User: A phenylalanine on the N-terminal helix of a bacterial sialate O-acetylesterase sits among the side chains of a 70-residue minibinder. How do substitutions change this pairing?

The target sequence is: MKKPILTALLLLAAAAVFAQSEYNFQRRSLFEKLPVTSKDIVFLGNSITDGGEWNELLANPRVKNRGISGDRSSWMLDRLDPIVGGQPRKLFLLIGTNDLAAGTPAAEVVANVRKIVERFQSESPRTKLYVQSVFPVNDSFKKYAAKHGRHDADIVAVNKGLQALCAEKGIVYIDLWTLLADKNGKLRADLTNDGLHLMGEGYIVWRDAVLPYVK

The starting binder is: MRKFNRDDKEHIMAGARDIGESDDPDEQLAIMAYLREFVESNFEGRDAAVGYAMLDAIEEVLREFFPYFH

Modelled complex:
């Protein structure tokens, strides 16, 4: 009885991870064909960035979406060339929640972000960099509770490390965590339907917070 | 080192199936060790990361069923 259930769970888990990597390759191959220029503003991130209609949210056709669903800071390091090469005017970085869900220590996430920002500072020094806090999650929603919902302390640790990194490097740190968290440090339940991703109103809250930096 | 492709995915999937169908803890551990070596020996960088992520997901499921996958 248990062997068919176990086998099915093993296969589903492995297949889901492979499907995520296929999507990543599809998206990065498209971005290699889409030029970034020195007039552009780039939003670089994971599924939460991927899901934003940034041109419409910000009323700005120069905003380029470089989010990839499921992305991690380590994977992001391997797709910087077409973005750095474009020398964008501004870059808004949001990454880390999928790293933590995969078991990556908070310090390693911060180290990977350091590598990303240092690459831009070295190879695209006129790009103004903005690092956004990793969002809170809400484990009262079942879908992501097991993978993401046990990392509240790790998210806080990453954000503390990112704030320190930004202070060290002269980079703007945007605290979205405080804005999106309820009184218990959980992603506001009115802004999500799965405890990880934002509903439309959540994108409006985010848009309003970043708009002064985008302009 | 080479690109991780669908044949490599199917190779790992076949290993996961063999683990799930095994009654022998030593066999299950040996298959897991083999899959780790397969990834280490054939891939680097992003391609290795894909393989390791699949194996980590497999091990997470196994830890729910068996204490010896700690």
């Amino acid at each position: 009885m248990k062997k068919p259930i176990l086998t099915a769970l093993l296969l589903l888990a492995a297949a889901a991870v492979f499907a995520q990597s296929e999507y990543n390759f599809q998206r990065r191959s498209l971005f290699e064909k889409l030029p970034v220029t020195s007039k552009d503003i780039v939003f670089l991130g994971n599924s939460i960035t991927d899901g934003g209609e940034w041109n419409e949210l910000l009323a700005n056709p120069r905003v380029k979406n470089r989010g990839i669903s499921g992305d991690r800071s380590s994977w992001m390091l391997d797709r910087l060339d077409p973005i750095v090469g474009g020398q964008p005017r501004k870059l808004f970085l949001l990454i880390g929640t999928n790293d933590l869900a995969a078991g990556t220590p908070a310090a390693e996430v911060v180290a990977n972000v350091r590598k990303i920002v240092e690459r831009f500072q070295s190879e695209s020094p006129r790009t103004k960099l903005y690092v956004q806090s990793v969002f809170p999650v809400n484990d009262s929603f079942k879908k992501y509770a097991a993978k993401h919902g046990r990392h509240d302390a790790d998210i806080v640790a990453v954000n503390k490390g990112l704030q320190a990194l930004c202070a060290e490097k002269g980079i703007v740190y945007i605290d979205l965590w405080t804005l999106l968290a309820d009184k218990n440090g959980k992603l506001r339940a009115d802004l999500t339907n799965d405890g990880l991703h934002l509903m439309g109103e959540g994108y409006i809250v985010w848009r309003d917070a970043v708009l002064p930096y985008v302009k | 080192m080479r690109k991780f492709n669908r044949d490599d995915k199917e190779h790992i999937m076949a290993g996961a199936r063999d683990i799930g169908e095994s009654d022998d803890p030593d066999e299950q551990l040996a298959i897991m060790a083999y899959l780790r070596e397969f990834v280490e020996s054939n891939f680097e960088g992003r391609d290795a990361a894909v393989g390791y992520a699949m194996l980590d997901a497999i091990e997470e499921v196994l830890r729910e069923f068996f204490p010896y996958f700690h």

Expert: That residue is the target's F18, and binder helices 1 and 3 lie along the helix that carries it. Every structure and binding outcome here is computed, not measured. Each step is compared with the parent, the best design so far.

User: Say we put F4->G and D23->Q into the binder. Gain, loss, or no real change?

Expert: A predicted loss. Glycine gives up the loop's packing on target F18, while Q23 rests against target K3 without aspartate's salt bridge. Either could be responsible.

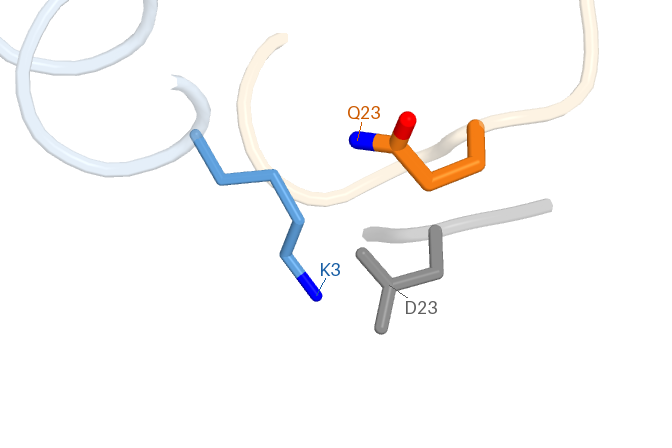
D23->Q beside target K3, with the old side chain gray, the new one orange and target residues blue. Throughout, dashed lines are the polar contacts of just the one model drawn; some don't hold up in repeat predictions, and the text doesn't count them.

User: Is E21->A predicted to strengthen or weaken binding?

Expert: Neither; it stays about the same. This helix 1 position hydrogen-bonds to target K3 through the backbone, and alanine keeps that bond. The parent is unchanged.

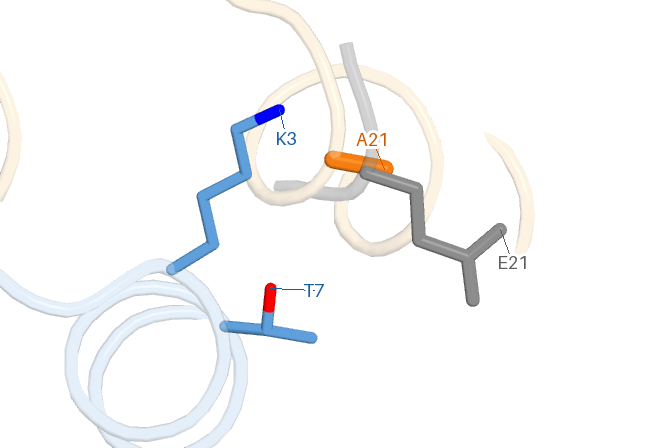
E21->A with target K3 and T7.

User: How does binding shift, if at all, with A49->D?

Expert: It is predicted to shift upward. On helix 3, alanine only grazes target W75, whereas aspartate packs against it and forms a hydrogen bond, for which a carboxylate and an indole NH are natural partners. That probably outweighs binder E60 losing its salt bridge to target R150. This becomes the parent.

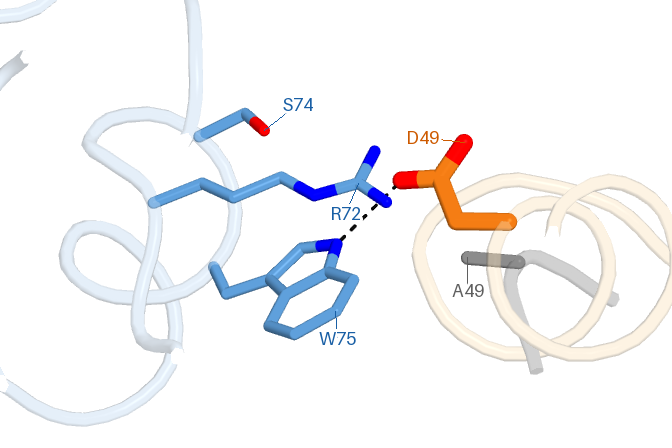
A49->D with target R72, S74 and W75.

User: Does D49->L represent an improvement?

Expert: No, a predicted regression. Leucine cannot make the hydrogen bond and merely brushes target S74, W75 and D78. Binder R6 and R46 also lose their packing on target F18 and W75, respectively. This spot seems to prefer a polar partner, so D49 stays.

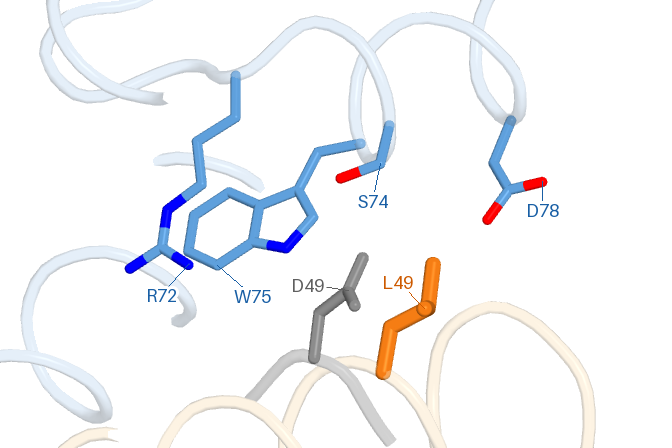
D49->L with target R72, S74, W75 and D78.

User: Suppose we combine V50->I and E60->D. Gain, loss, or no real change?

Expert: A predicted gain, and both helix 3 substitutions enter the parent. Isoleucine sits against target S21 as valine does, and the shorter acid keeps the salt bridge to target K147. The contacts don't explain the gain, and neither substitution can be credited alone.

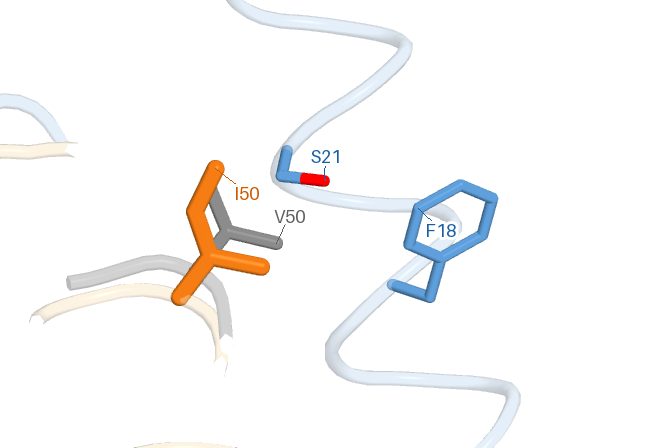
V50->I with target F18 and S21.

User: Do D23->W and R46->Y together strengthen or weaken binding?

Expert: They are predicted to weaken it greatly. W23 trades the salt bridge with target K3 for packing on K2 and P4. R46 lies against target W75, near the like charge of R28, but tyrosine finds no lasting contact. The binder shifts position, and its R17, E21 and F66 lose contacts with target L11, K3 and L6. Either bulky ring might be to blame.

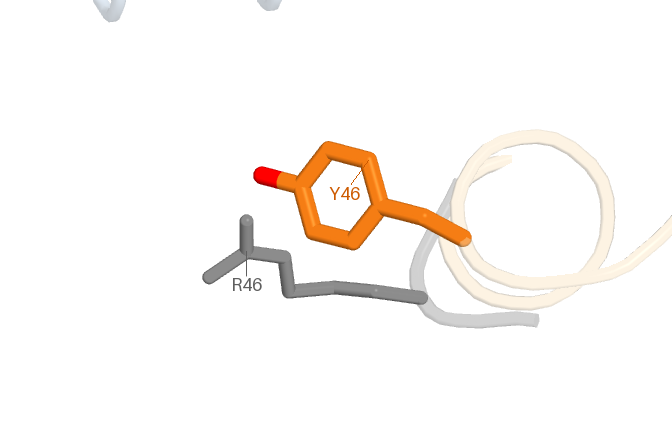
R46->Y, with the old binder laid onto the new pose and no target residue close enough to draw.

User: On the current parent, does E21->A shift binding?

Expert: It doesn't shift appreciably in the prediction. Here the backbone bond to target K3 goes, leaving alanine only lightly against K3 and T7, and binder R17 comes off target L11. Those contacts appear dispensable. The parent keeps E21.

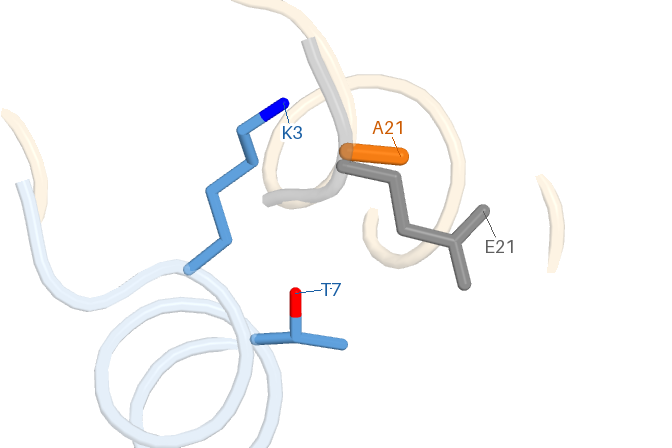
E21->A with target K3 and T7.

User: Is F65->L an improvement?

Expert: No; predicted binding is neither better nor worse. Late in helix 3, phenylalanine covers target M1, L6 and L9, while leucine keeps only M1. Binder V61 also leaves target L9, and binder R6 leaves F18. The contacts don't explain why this costs so little. F65 stays.

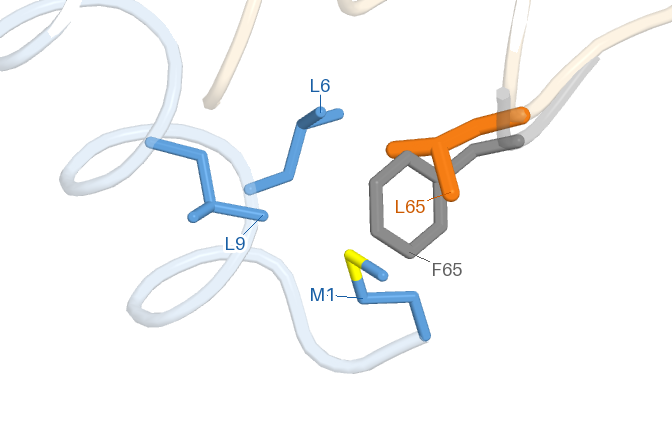
F65->L with target M1, L6 and L9.

User: Say we introduce K9->L. Gain, loss, or no real change?

Expert: No real change is predicted, so K9 stays. Leucine keeps lysine's packing on target F18 and adds A14, but its helix 1 neighbor M13 loses target A14 and A15. The hydrophobic contact seems to be redistributed rather than increased.

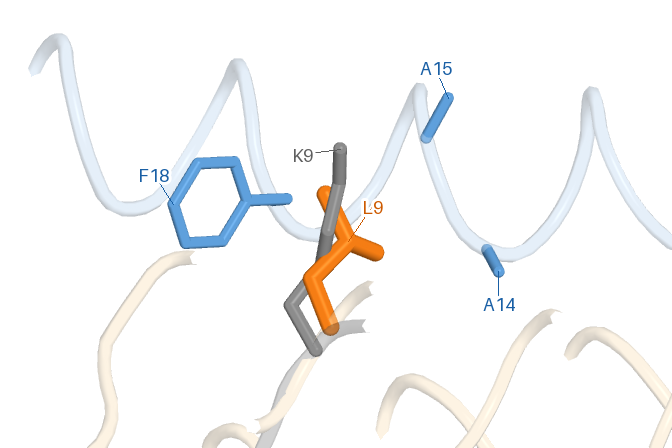
K9->L with target A14, A15 and F18.

User: Would A16->L with D49->V strengthen or weaken binding?

Expert: The pair is predicted to weaken it sharply. On helix 1, L16 packs against target L10 and L11, which alanine hardly reaches. Valine still touches target W75 but loses the hydrogen bond, along with the salt bridge D49 makes to target R72 in this parent. Binder R6 loses target F18 and E22, and binder R46 loses W75. This echoes D49->L, though L16 may share the blame.

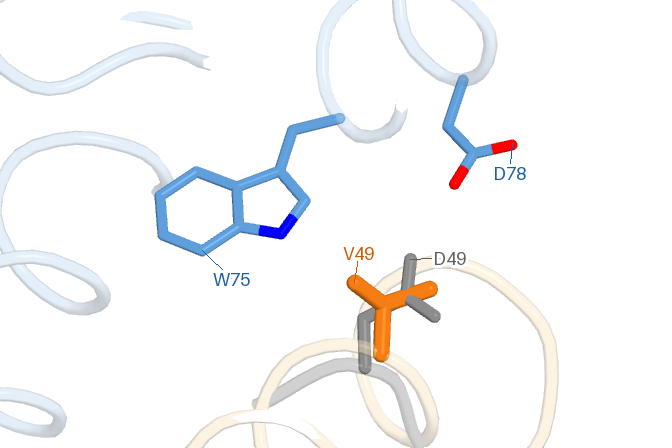
D49->V with target W75 and D78, the old binder laid onto the new pose.

User: Can you tell me how binding shifts with E21->I?

Expert: It stays about level in the prediction. Isoleucine loses the backbone bond to target K3 and only skims K3 and T7. As with alanine, the side chain seems to matter little, and the parent stands.

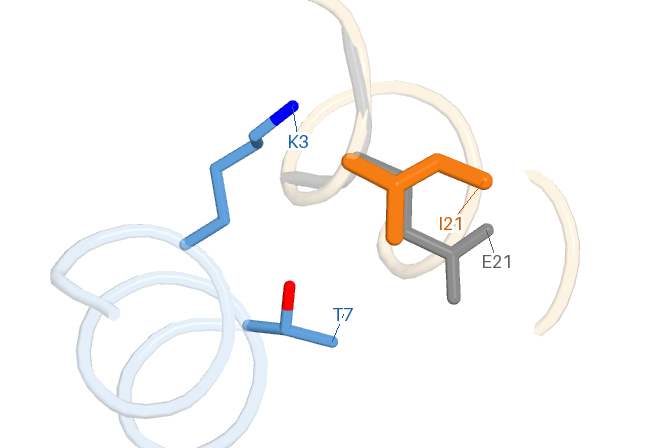
E21->I with target K3 and T7.

User: Do S22->P and A57->P together improve binding?

Expert: No, a large predicted regression, and the binder can no longer be placed with confidence. In the parent, S22 sits in a loop without stable target contact, while A57 lies against target A13. Proline lacks a backbone NH and could disrupt helix 3 at position 57, but the loop substitution may also contribute.

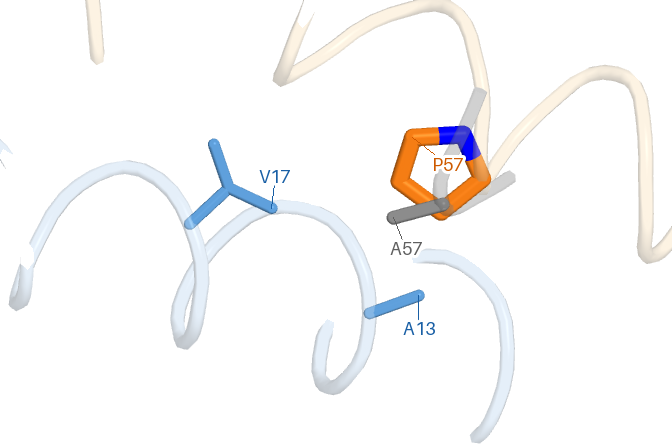
A57->P with target A13 and V17.

User: Suppose we make I58->W. Gain, loss, or no real change?

Expert: A large predicted loss. Isoleucine on helix 3 meets target A14; tryptophan keeps that, packs on target L10 and hydrogen-bonds to its backbone. Binder A16, A53 and L62 gain contacts too, but binder R6 loses target F18 and E22, and M13 loses A15. The large ring may be unsettling the fit of helix 1, so new contacts are no guarantee.

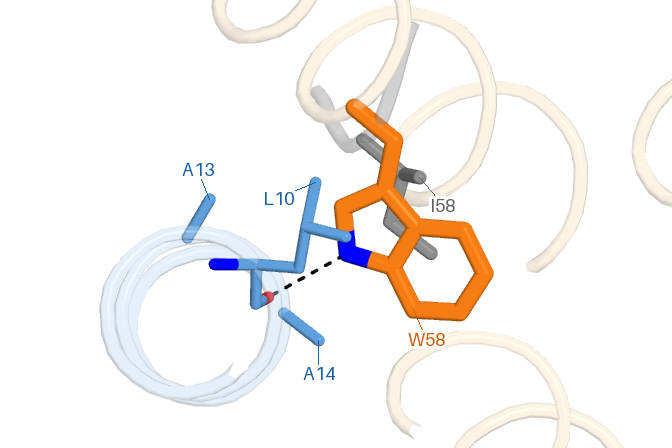
I58->W with target L10, A13 and A14.

User: Is I19->L expected to strengthen or weaken binding?

Expert: Neither; predicted binding holds roughly steady. Isoleucine on helix 1 packs against target L10, whereas leucine only brushes L6 and L10. This contact appears to tolerate loosening. I19 stays.

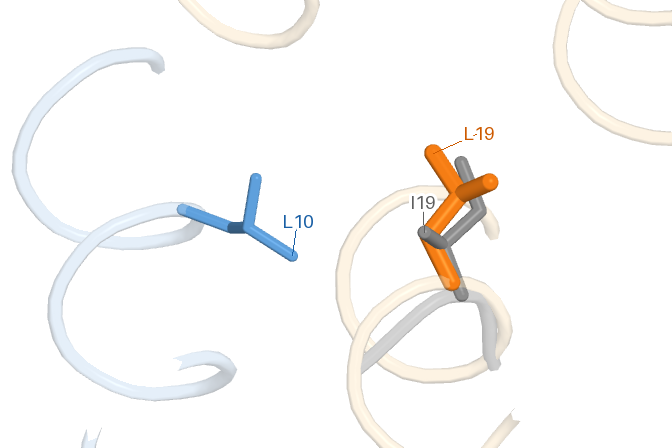
I19->L with target L10.

User: Which way, if any, does R46->Q shift binding?

Expert: Upward, in the prediction. Arginine puts a positive charge beside target R28. Neutral glutamine instead hydrogen-bonds to R28 and N24, keeps the packing on W75 and adds F25, though binder R6 slips off target F18. Tyrosine also removes the charge, but in its variant makes no such bonds, so a polar side chain that fits probably matters too. This is the new parent.

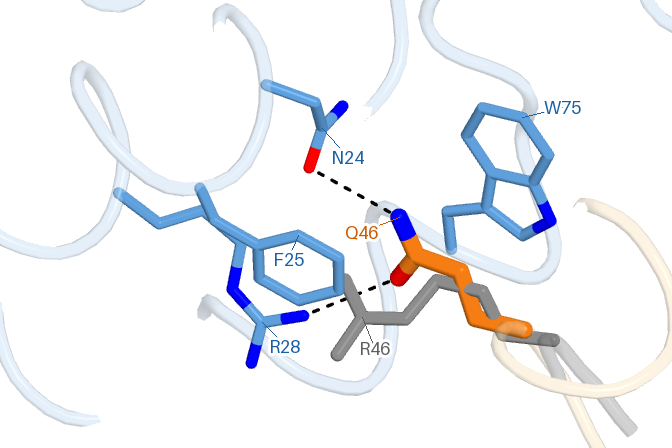
R46->Q with target N24, F25, R28 and W75.

User: Is K9->N with M13->L an improvement?

Expert: No; the prediction is about even, and neither is kept. Asparagine still lies against target F18, so lysine's charge seems unnecessary there. Leucine keeps methionine's contacts with target L11 and A14, losing only A15.

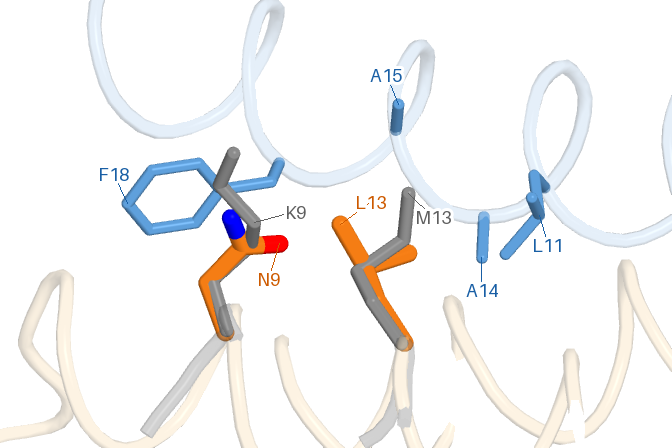
M13->L and K9->N with target L11, A14, A15 and F18.

User: Which design comes out best, and what does this target want?

Expert: The best carries R46->Q, A49->D, V50->I and E60->D. It is predicted to bind far better than the start, and its modelled interface is confident.

Its sequence is: MRKFNRDDKEHIMAGARDIGESDDPDEQLAIMAYLREFVESNFEGQDADIGYAMLDAIEDVLREFFPYFH

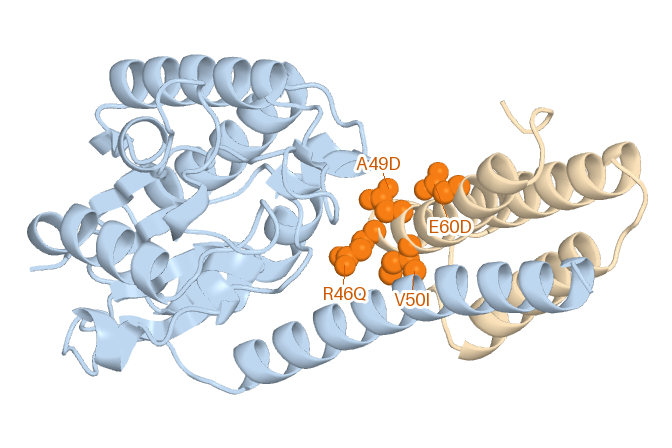
The whole final complex, target pale blue and binder pale orange, with side chains that differ from the start as orange spheres.

The predictions favor a hydrophobic face along the target's N-terminal helix, from L6 to F25. Binder F4, M13, I19, I50, M54, A57, I58, V61, L62, F65 and F66 supply it, with A57 and I58 meeting the target's small A13 and A14.

The clearest preferences are polar: aspartate at binder position 49 for target W75 and nearby R72, and glutamine at 46 for target N24 and R28. Binder R6, D23 and D60 form salt bridges with target E22, K3 and K147, though their individual worth is unresolved. Binder positions 9, 13, 19, 21 and 65 tolerate the substitutions tried, without predicted gain.

The predictions argue against hydrophobic replacements at 49, a positive charge at 46 and tryptophan at 58. Proline within helix 3, aromatic rings at 23 and 46, and glycine at 4 also look risky, although each appears only alongside another substitution.